How does a small helical protein grip a surface that mixes oily side chains, charged groups and exposed backbone? Burying the oily parts is generally favorable, but each polar group stripped of water needs a new partner. Our target, a thioesterase domain-containing protein from Actinomycetes, poses this problem across helices, strands and loops.

Target sequence: MTHDHQTKHTRTSRPDPLATGGWVGAHWPGTLMEATGMEVLEHSAARTVISLPIDGNRQSAGILHGGASAALAETAASFAAQIHARETHPGKQAYAVGTELNASHISAGREGTITATATAVHLGRSSTVHTVDIRDDAGRLISVARVTNRILVRSAHE

Starting minibinder, 72 residues: SEEERQEAVFKEIAEEMEAISRAGKATKENVDALLERFRDRLLPELYERIVRNKPGLRLDPSPEFLMSLYRQ

This is the structural model for those sequences.
Amino acid sequence: MTHDHQTKHTRTSRPDPLATGGWVGAHWPGTLMEATGMEVLEHSAARTVISLPIDGNRQSAGILHGGASAALAETAASFAAQIHARETHPGKQAYAVGTELNASHISAGREGTITATATAVHLGRSSTVHTVDIRDDAGRLISVARVTNRILVRSAHE
Amino acid sequence: SEEERQEAVFKEIAEEMEAISRAGKATKENVDALLERFRDRLLPELYERIVRNKPGLRLDPSPEFLMSLYRQ
């Protein structure tokens, strides 16, 4: 009964992935994530892993578009930050807003899938910073990024 | 009515999504299998709405998110 946290708890004070209402952007139709073919492989505040196929995301010379890598990095960090926002402001409508993205493109993405791993550097009450490594199926580093999110809290609406 | 039946099917899916998520088993494979078991009990357009949001269901397995798809 302790979960002094009662909801916050025992035995299985579970992280509740069923938190309501606070997930801005869980809808997928019509989004960049749908259009680029993103797939979520792991998700937590400390580490979120998302992939996307190179086919369908090529630039005009036929290699992976650097903007697709940037979008993937932002998305992975944003989802991690959103989980952190809910954990840090329980019971509120907290959400993450991207405020800075820096990316360096190291190698050309040519075939298959790229996978972004966003790893937390800072998980604060009002901001997060993640580094994101993007690698192809052979483990080769395609891009690296740093992404900052601000955590905002709003009243329930509607 | 058919509307009431479809809503009840959505609630069953929500219950099963909560259960597998609470058990730490909401993998892509398990969610695919769960949705396939319900496919024949859903109107095609509602099934498609759920499938297009499959990544969102793994990120937010709450009944509220799933039921919001029913109400679209």

All structures and binding effects here are computed, not measured. Each mutant is compared with the parent sequence, the best binder up to that point. Residues belong to the binder unless marked as the target's.

## Mutant 1: S21H

Problem: Is S21H, in helix 1, a gain, a loss or a wash?

Solution: A predicted loss. S21 has no steady target contact, and the histidine mutant cannot be placed reliably, so the contacts offer no explanation.

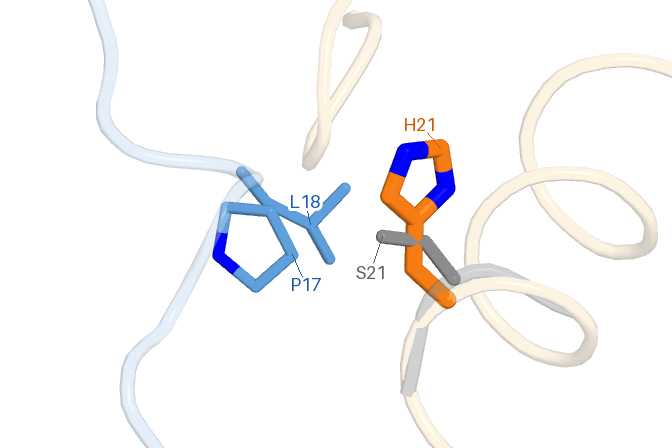
S21H overlaid on the parent's pose near target P17 and L18, with the old side chain gray, the new one orange and target residues blue. Here and below, any dashes link polar atoms that lie close in one sampled model; some don't hold up in repeat predictions, and the text doesn't count them.

## Mutant 2: D60L

Problem: How does predicted affinity change with D60L?

Solution: It falls. Loop residue D60 rests against target W23. Leucine might seem a natural partner for tryptophan, yet no dependable binding arrangement emerges.

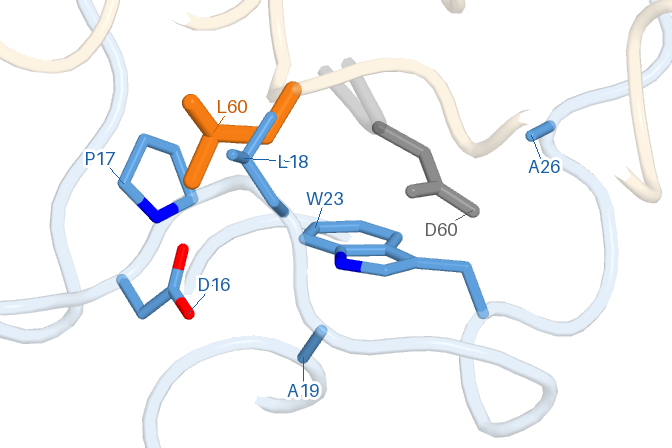
D60L overlaid on the parent's pose near target W23 and A26.

## Mutant 3: R52K, F65Q

Problem: Do R52K and F65Q together strengthen binding?

Solution: No, predicted binding weakens sharply. R52, in helix 3, lies against target P29 and forms a salt bridge with target E34, while F65, in helix 4, covers target A26 and H27. The mutant's placement is uncertain, and losing either the guanidinium group or the ring could be responsible.

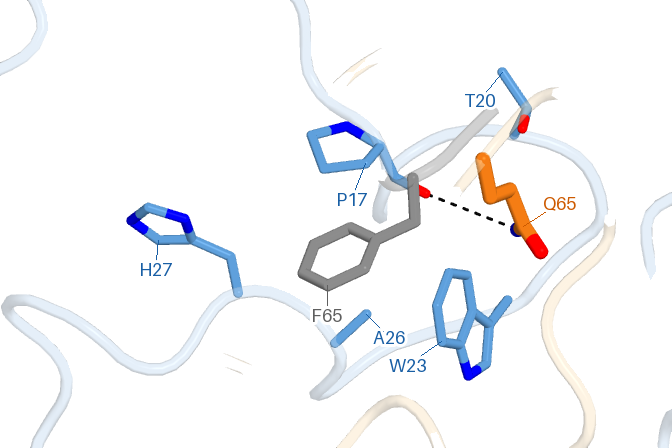
F65Q beside target W23, A26 and H27.

## Mutant 4: L59F

Problem: Any binding benefit from L59F?

Solution: None; it is a large predicted liability. L59, in helix 3, nestles among target W23, V40, H43 and F79. Phenylalanine yields no convincing fit, perhaps because its rigid ring is the wrong shape for this space.

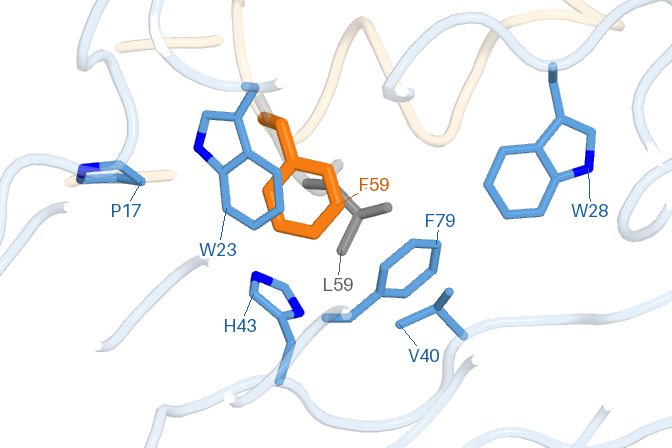
L59F overlaid on the parent's pose among target W23, V40, H43 and F79.

## Mutant 5: D60V

Problem: If built, would D60V outbind the parent sequence?

Solution: Probably not; it is predicted to fall short. Aspartate's contact with target W23 again gives way to an uncertain placement. Both leucine and valine lose, suggesting that a greasier side chain does not suit this loop position.

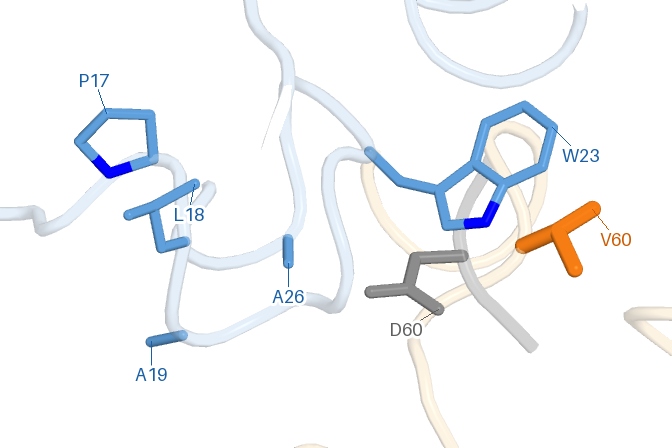
D60V near target A19, W23 and A26.

## Mutant 6: R58F

Problem: A quick check on R58F: gain, loss or wash?

Solution: A predicted gain, and F58 is carried forward. R58, in helix 3, hydrogen-bonds to the backbone of target V40 and, through its own backbone, to target H43. Phenylalanine instead presses against both residues, which plausibly suit a nonpolar ring.

The binder also shifts. Its A26 and K28 make backbone-to-backbone hydrogen bonds with target H43 and L41 respectively, and K28 gains a salt bridge to target E39. These gains apparently outweigh N53 losing its hydrogen bond to target W28 and L59 leaving target V40.

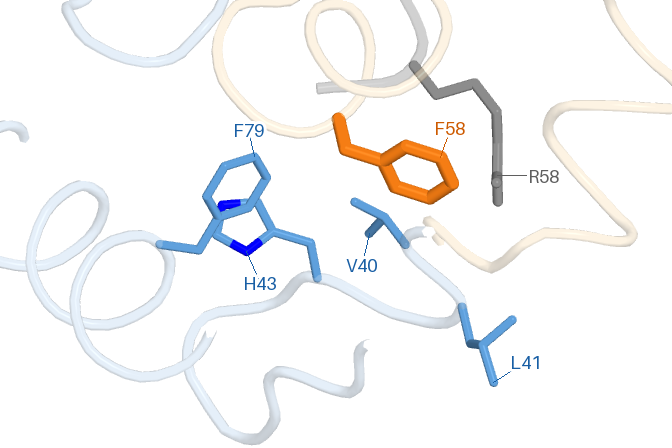
R58F with target V40, L41, H43 and F79.

## Mutant 7: S21H

Problem: What does S21H do to predicted affinity with F58 present?

Solution: Predicted affinity falls. Serine has no steady partner, and histidine only grazes target H43 and I83. F58 gains a backbone hydrogen bond to target H43, but R52 loses its salt bridge to target E34 and L59 leaves target Q82, probably a poor trade.

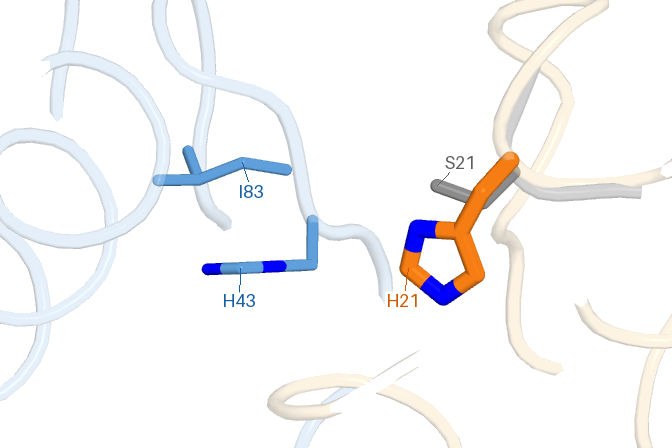
S21H beside target H43 and I83.

## Mutant 8: A26N

Problem: Does A26N bind more strongly than the parent sequence?

Solution: No, modelled binding is far weaker. The binder's A26, in a loop, pairs its backbone with that of target H43. Asparagine loses this hydrogen bond and merely brushes target E42 and H43. A side chain can thus matter even where the backbone makes the contact.

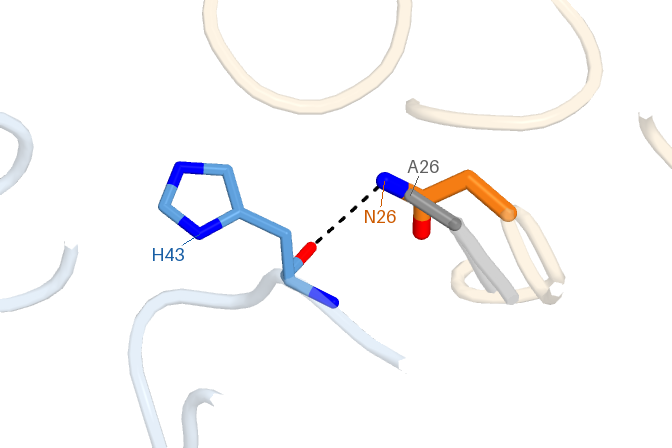
A26N next to target H43.

## Mutant 9: G56F

Problem: Is there any benefit from G56F, in helix 3?

Solution: None; the predicted cost is large. Glycine hardly reaches target A26, whereas phenylalanine contacts target G25, A26, H27, W28 and F79. The binder shifts: N53 regains its hydrogen bond to target W28 and P55 meets target V40, but K54 loses a salt bridge to target E39, and N53 and L59 leave target P29 and G25. The added bulk may push the binder out of a better position.

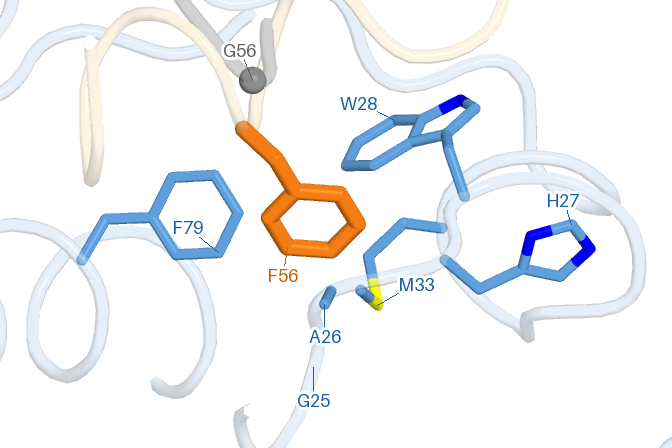
G56F among target G25, A26, H27, W28 and F79.

## Mutant 10: A26Y, R52T, D60S, F65H

Problem: Would a binder built with A26Y, R52T, D60S and F65H beat the parent sequence?

Solution: Probably not; it is expected to fall far short. In the parent, A26 bonds to target H43, R52 pairs with target E34, D60 hydrogen-bonds to the backbone of target W23, and F65 covers target A26 and H27. The mutant has no trustworthy pose, and no single mutation can be blamed.

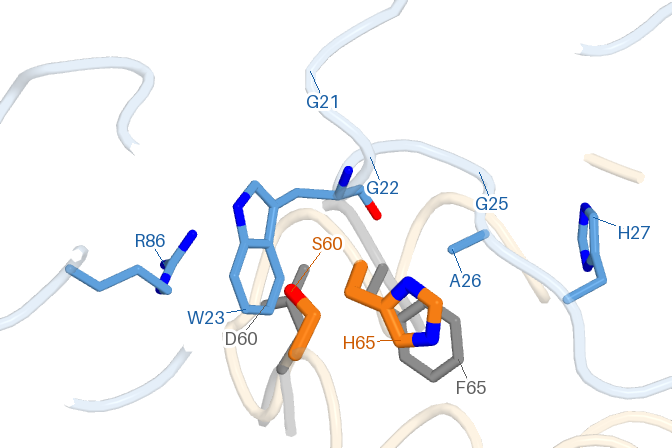
F65H and D60S near target G22, W23, A26 and H27.

## Mutant 11: I20L, S21H, F38H, P63A

Problem: Take I20L, S21H, F38H and P63A together: gain, loss or wash?

Solution: A predicted gain, and all four join the parent sequence. Unlike serine, H21 hydrogen-bonds to target H43 and leans on target I83, using both the polarity and the surface of its ring. Positions 20, 38 and 63, in helices 1, 2 and 4, make no steady target contact before or after.

Elsewhere, P55 reaches target F79 and the F58 backbone bonds to target H43, while K54 loses its salt bridge to target E39 and L59 leaves target A26. S21H alone loses on this same parent, so its companions may help seat it, though their roles are not isolated.

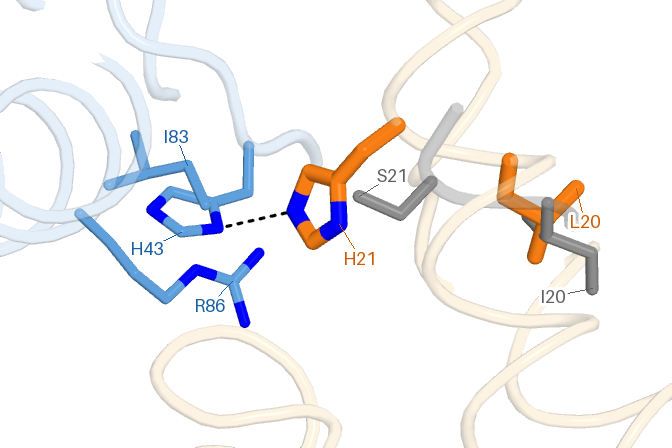
S21H and I20L near target H43, I83 and R86.

## Mutant 12: L46V, E64D

Problem: How does predicted affinity respond to L46V with E64D?

Solution: It rises, and both mutations are kept. Position 46, in helix 3, has no steady target contact either way. Shortening E64, in helix 4, removes a contact with target G21, while P55 gains one with target V40. These small changes do not clearly explain the improvement.

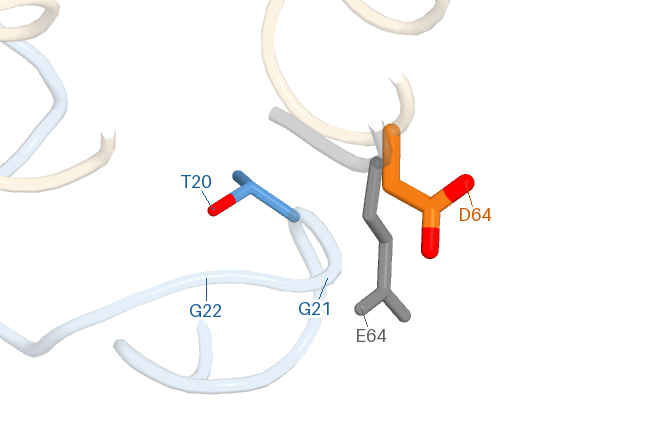
E64D near target T20, G21 and G22.

## Mutant 13: P55G

Problem: Does P55G bring stronger binding?

Solution: Yes, stronger binding is predicted, and G55 stays. Proline sits against target W28, V40 and F79, which glycine scarcely touches. Meanwhile F65 gains contact with target H27, and N53 leaves target P29. Removing proline's rigid ring may let helix 3 settle better, but the contacts alone do not account for the gain.

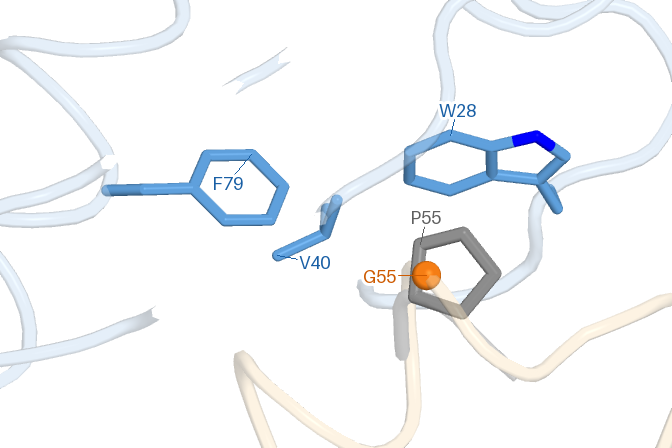
P55G facing target W28, V40 and F79.

## Mutant 14: K28E

Problem: Any binding benefit from K28E, in helix 2?

Solution: None; it is a severe predicted liability. Lysine lies along target E39 and L41, forming a salt bridge with the former. Glutamate keeps the packing and backbone bond with target L41 but puts negative charge beside target E39. Attraction turned to repulsion is the likely cause, though F65 also leaves target H27.

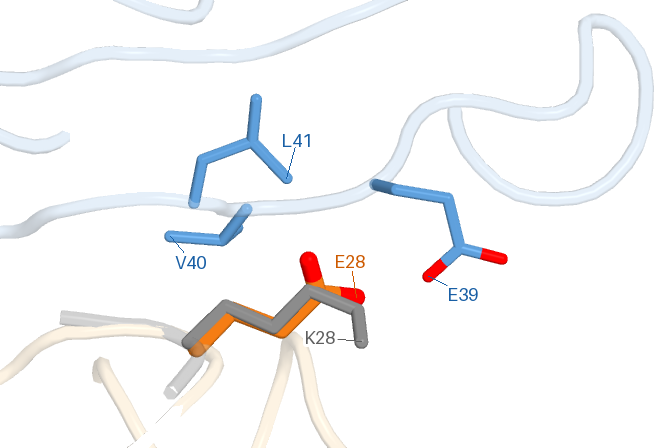
K28E beside target E39, V40 and L41.

## Mutant 15: K28M, P61E

Problem: If built, would K28M with P61E outbind the parent sequence?

Solution: Probably not; the prediction puts it far behind. Methionine cannot replace lysine's salt bridge to target E39. Loop residue P61 rests on target R86, and although glutamate could in principle pair with arginine, no reliable complex emerges. Either mutation could be at fault.

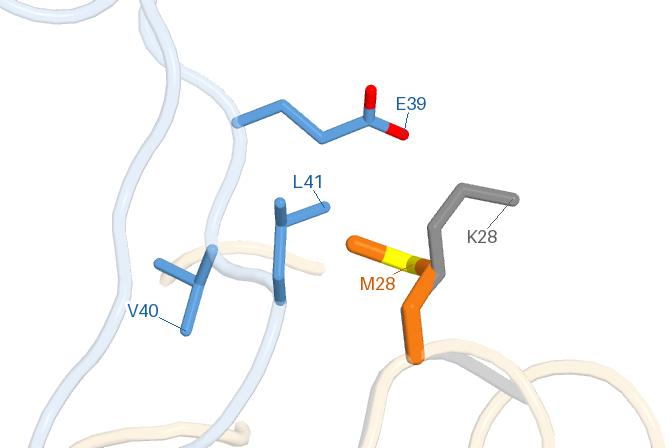
K28M overlaid on the parent's pose near target E39, V40 and L41.

## Mutant 16: H21Q, R52K, G55A, L59A

Problem: Are H21Q, R52K, G55A and L59A jointly a gain, a loss or a wash?

Solution: A large predicted loss. In the parent, H21 engages target H43 and I83, R52 meets target P29 and E34, G55 skims target W28, and L59 contacts target F79 and Q82. The mutant's position is unresolved, and the four effects cannot be separated.

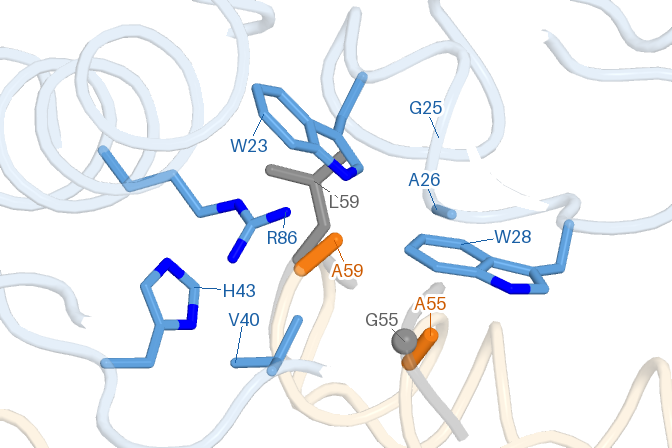
L59A and G55A near target W23, W28, V40 and H43.

## Mutant 17: H21Q, L59M

Problem: What happens to predicted affinity with H21Q and L59M?

Solution: It falls steeply. Yet Q21 preserves the contacts with target H43 and I83, and M59 those with target F79 and Q82. F65 leaves target H27, while N53 and F58 gain packing against target W28 and F79. The contacts do not explain so large a loss; possibly these more flexible side chains cost more to hold still.

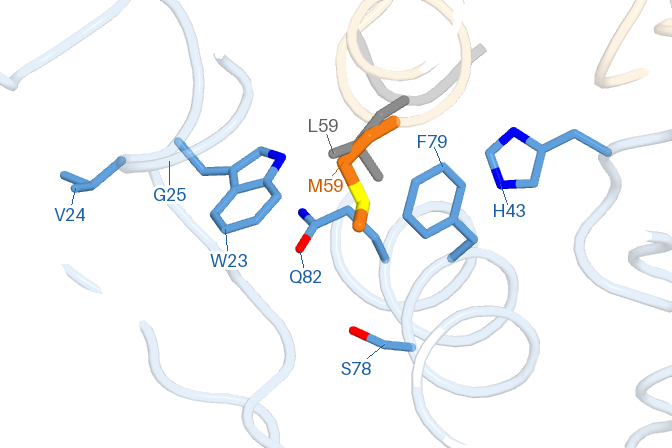
L59M near target W23, F79 and Q82.

## What this target wants

The best design carries I20L, S21H, F38H, L46V, P55G, R58F, P63A and E64D. It is predicted to bind far better than the start, with a confidently modelled interface.

Final sequence: SEEERQEAVFKEIAEEMEALHRAGKATKENVDALLERHRDRLLPEVYERIVRNKGGLFLDPSADFLMSLYRQ

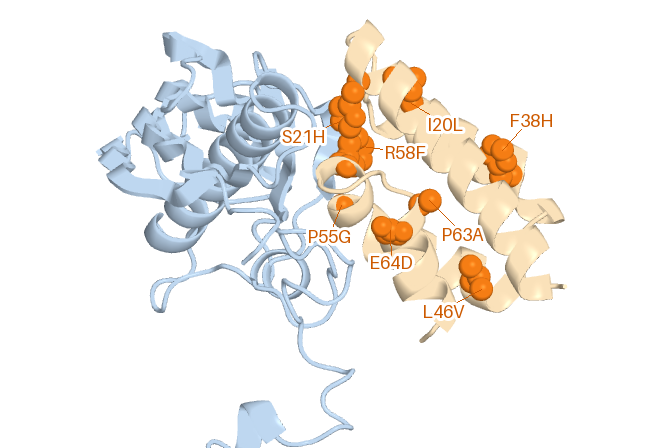
The final complex, with the target pale blue, the binder pale orange and side chains that differ from the start as orange spheres.

The predictions favor a binder that pairs its backbone with target L41 and H43, through K28 and a small A26. Nearby, they favor an aromatic F58 against target V40 and H43, leucine at 59 against target F79 and Q82, and glycine over proline at 55. Histidine at 21, bridging target H43 and I83, is favored only alongside its companion mutations.

Complementary charges complete the modelled interface: K28 with target E39, R52 with target E34, and the untested E18 with target R86, which P61 also touches. Along the target's loop, F65 covers target A26 and H27, while the untested N53 and S68 hydrogen-bond to target W28 and H27.

The predictions disfavor negative charge at 28, asparagine at 26, phenylalanine at 56 or 59, and leucine or valine at 60. They also caution against assuming that a mutation helps just because it adds contacts.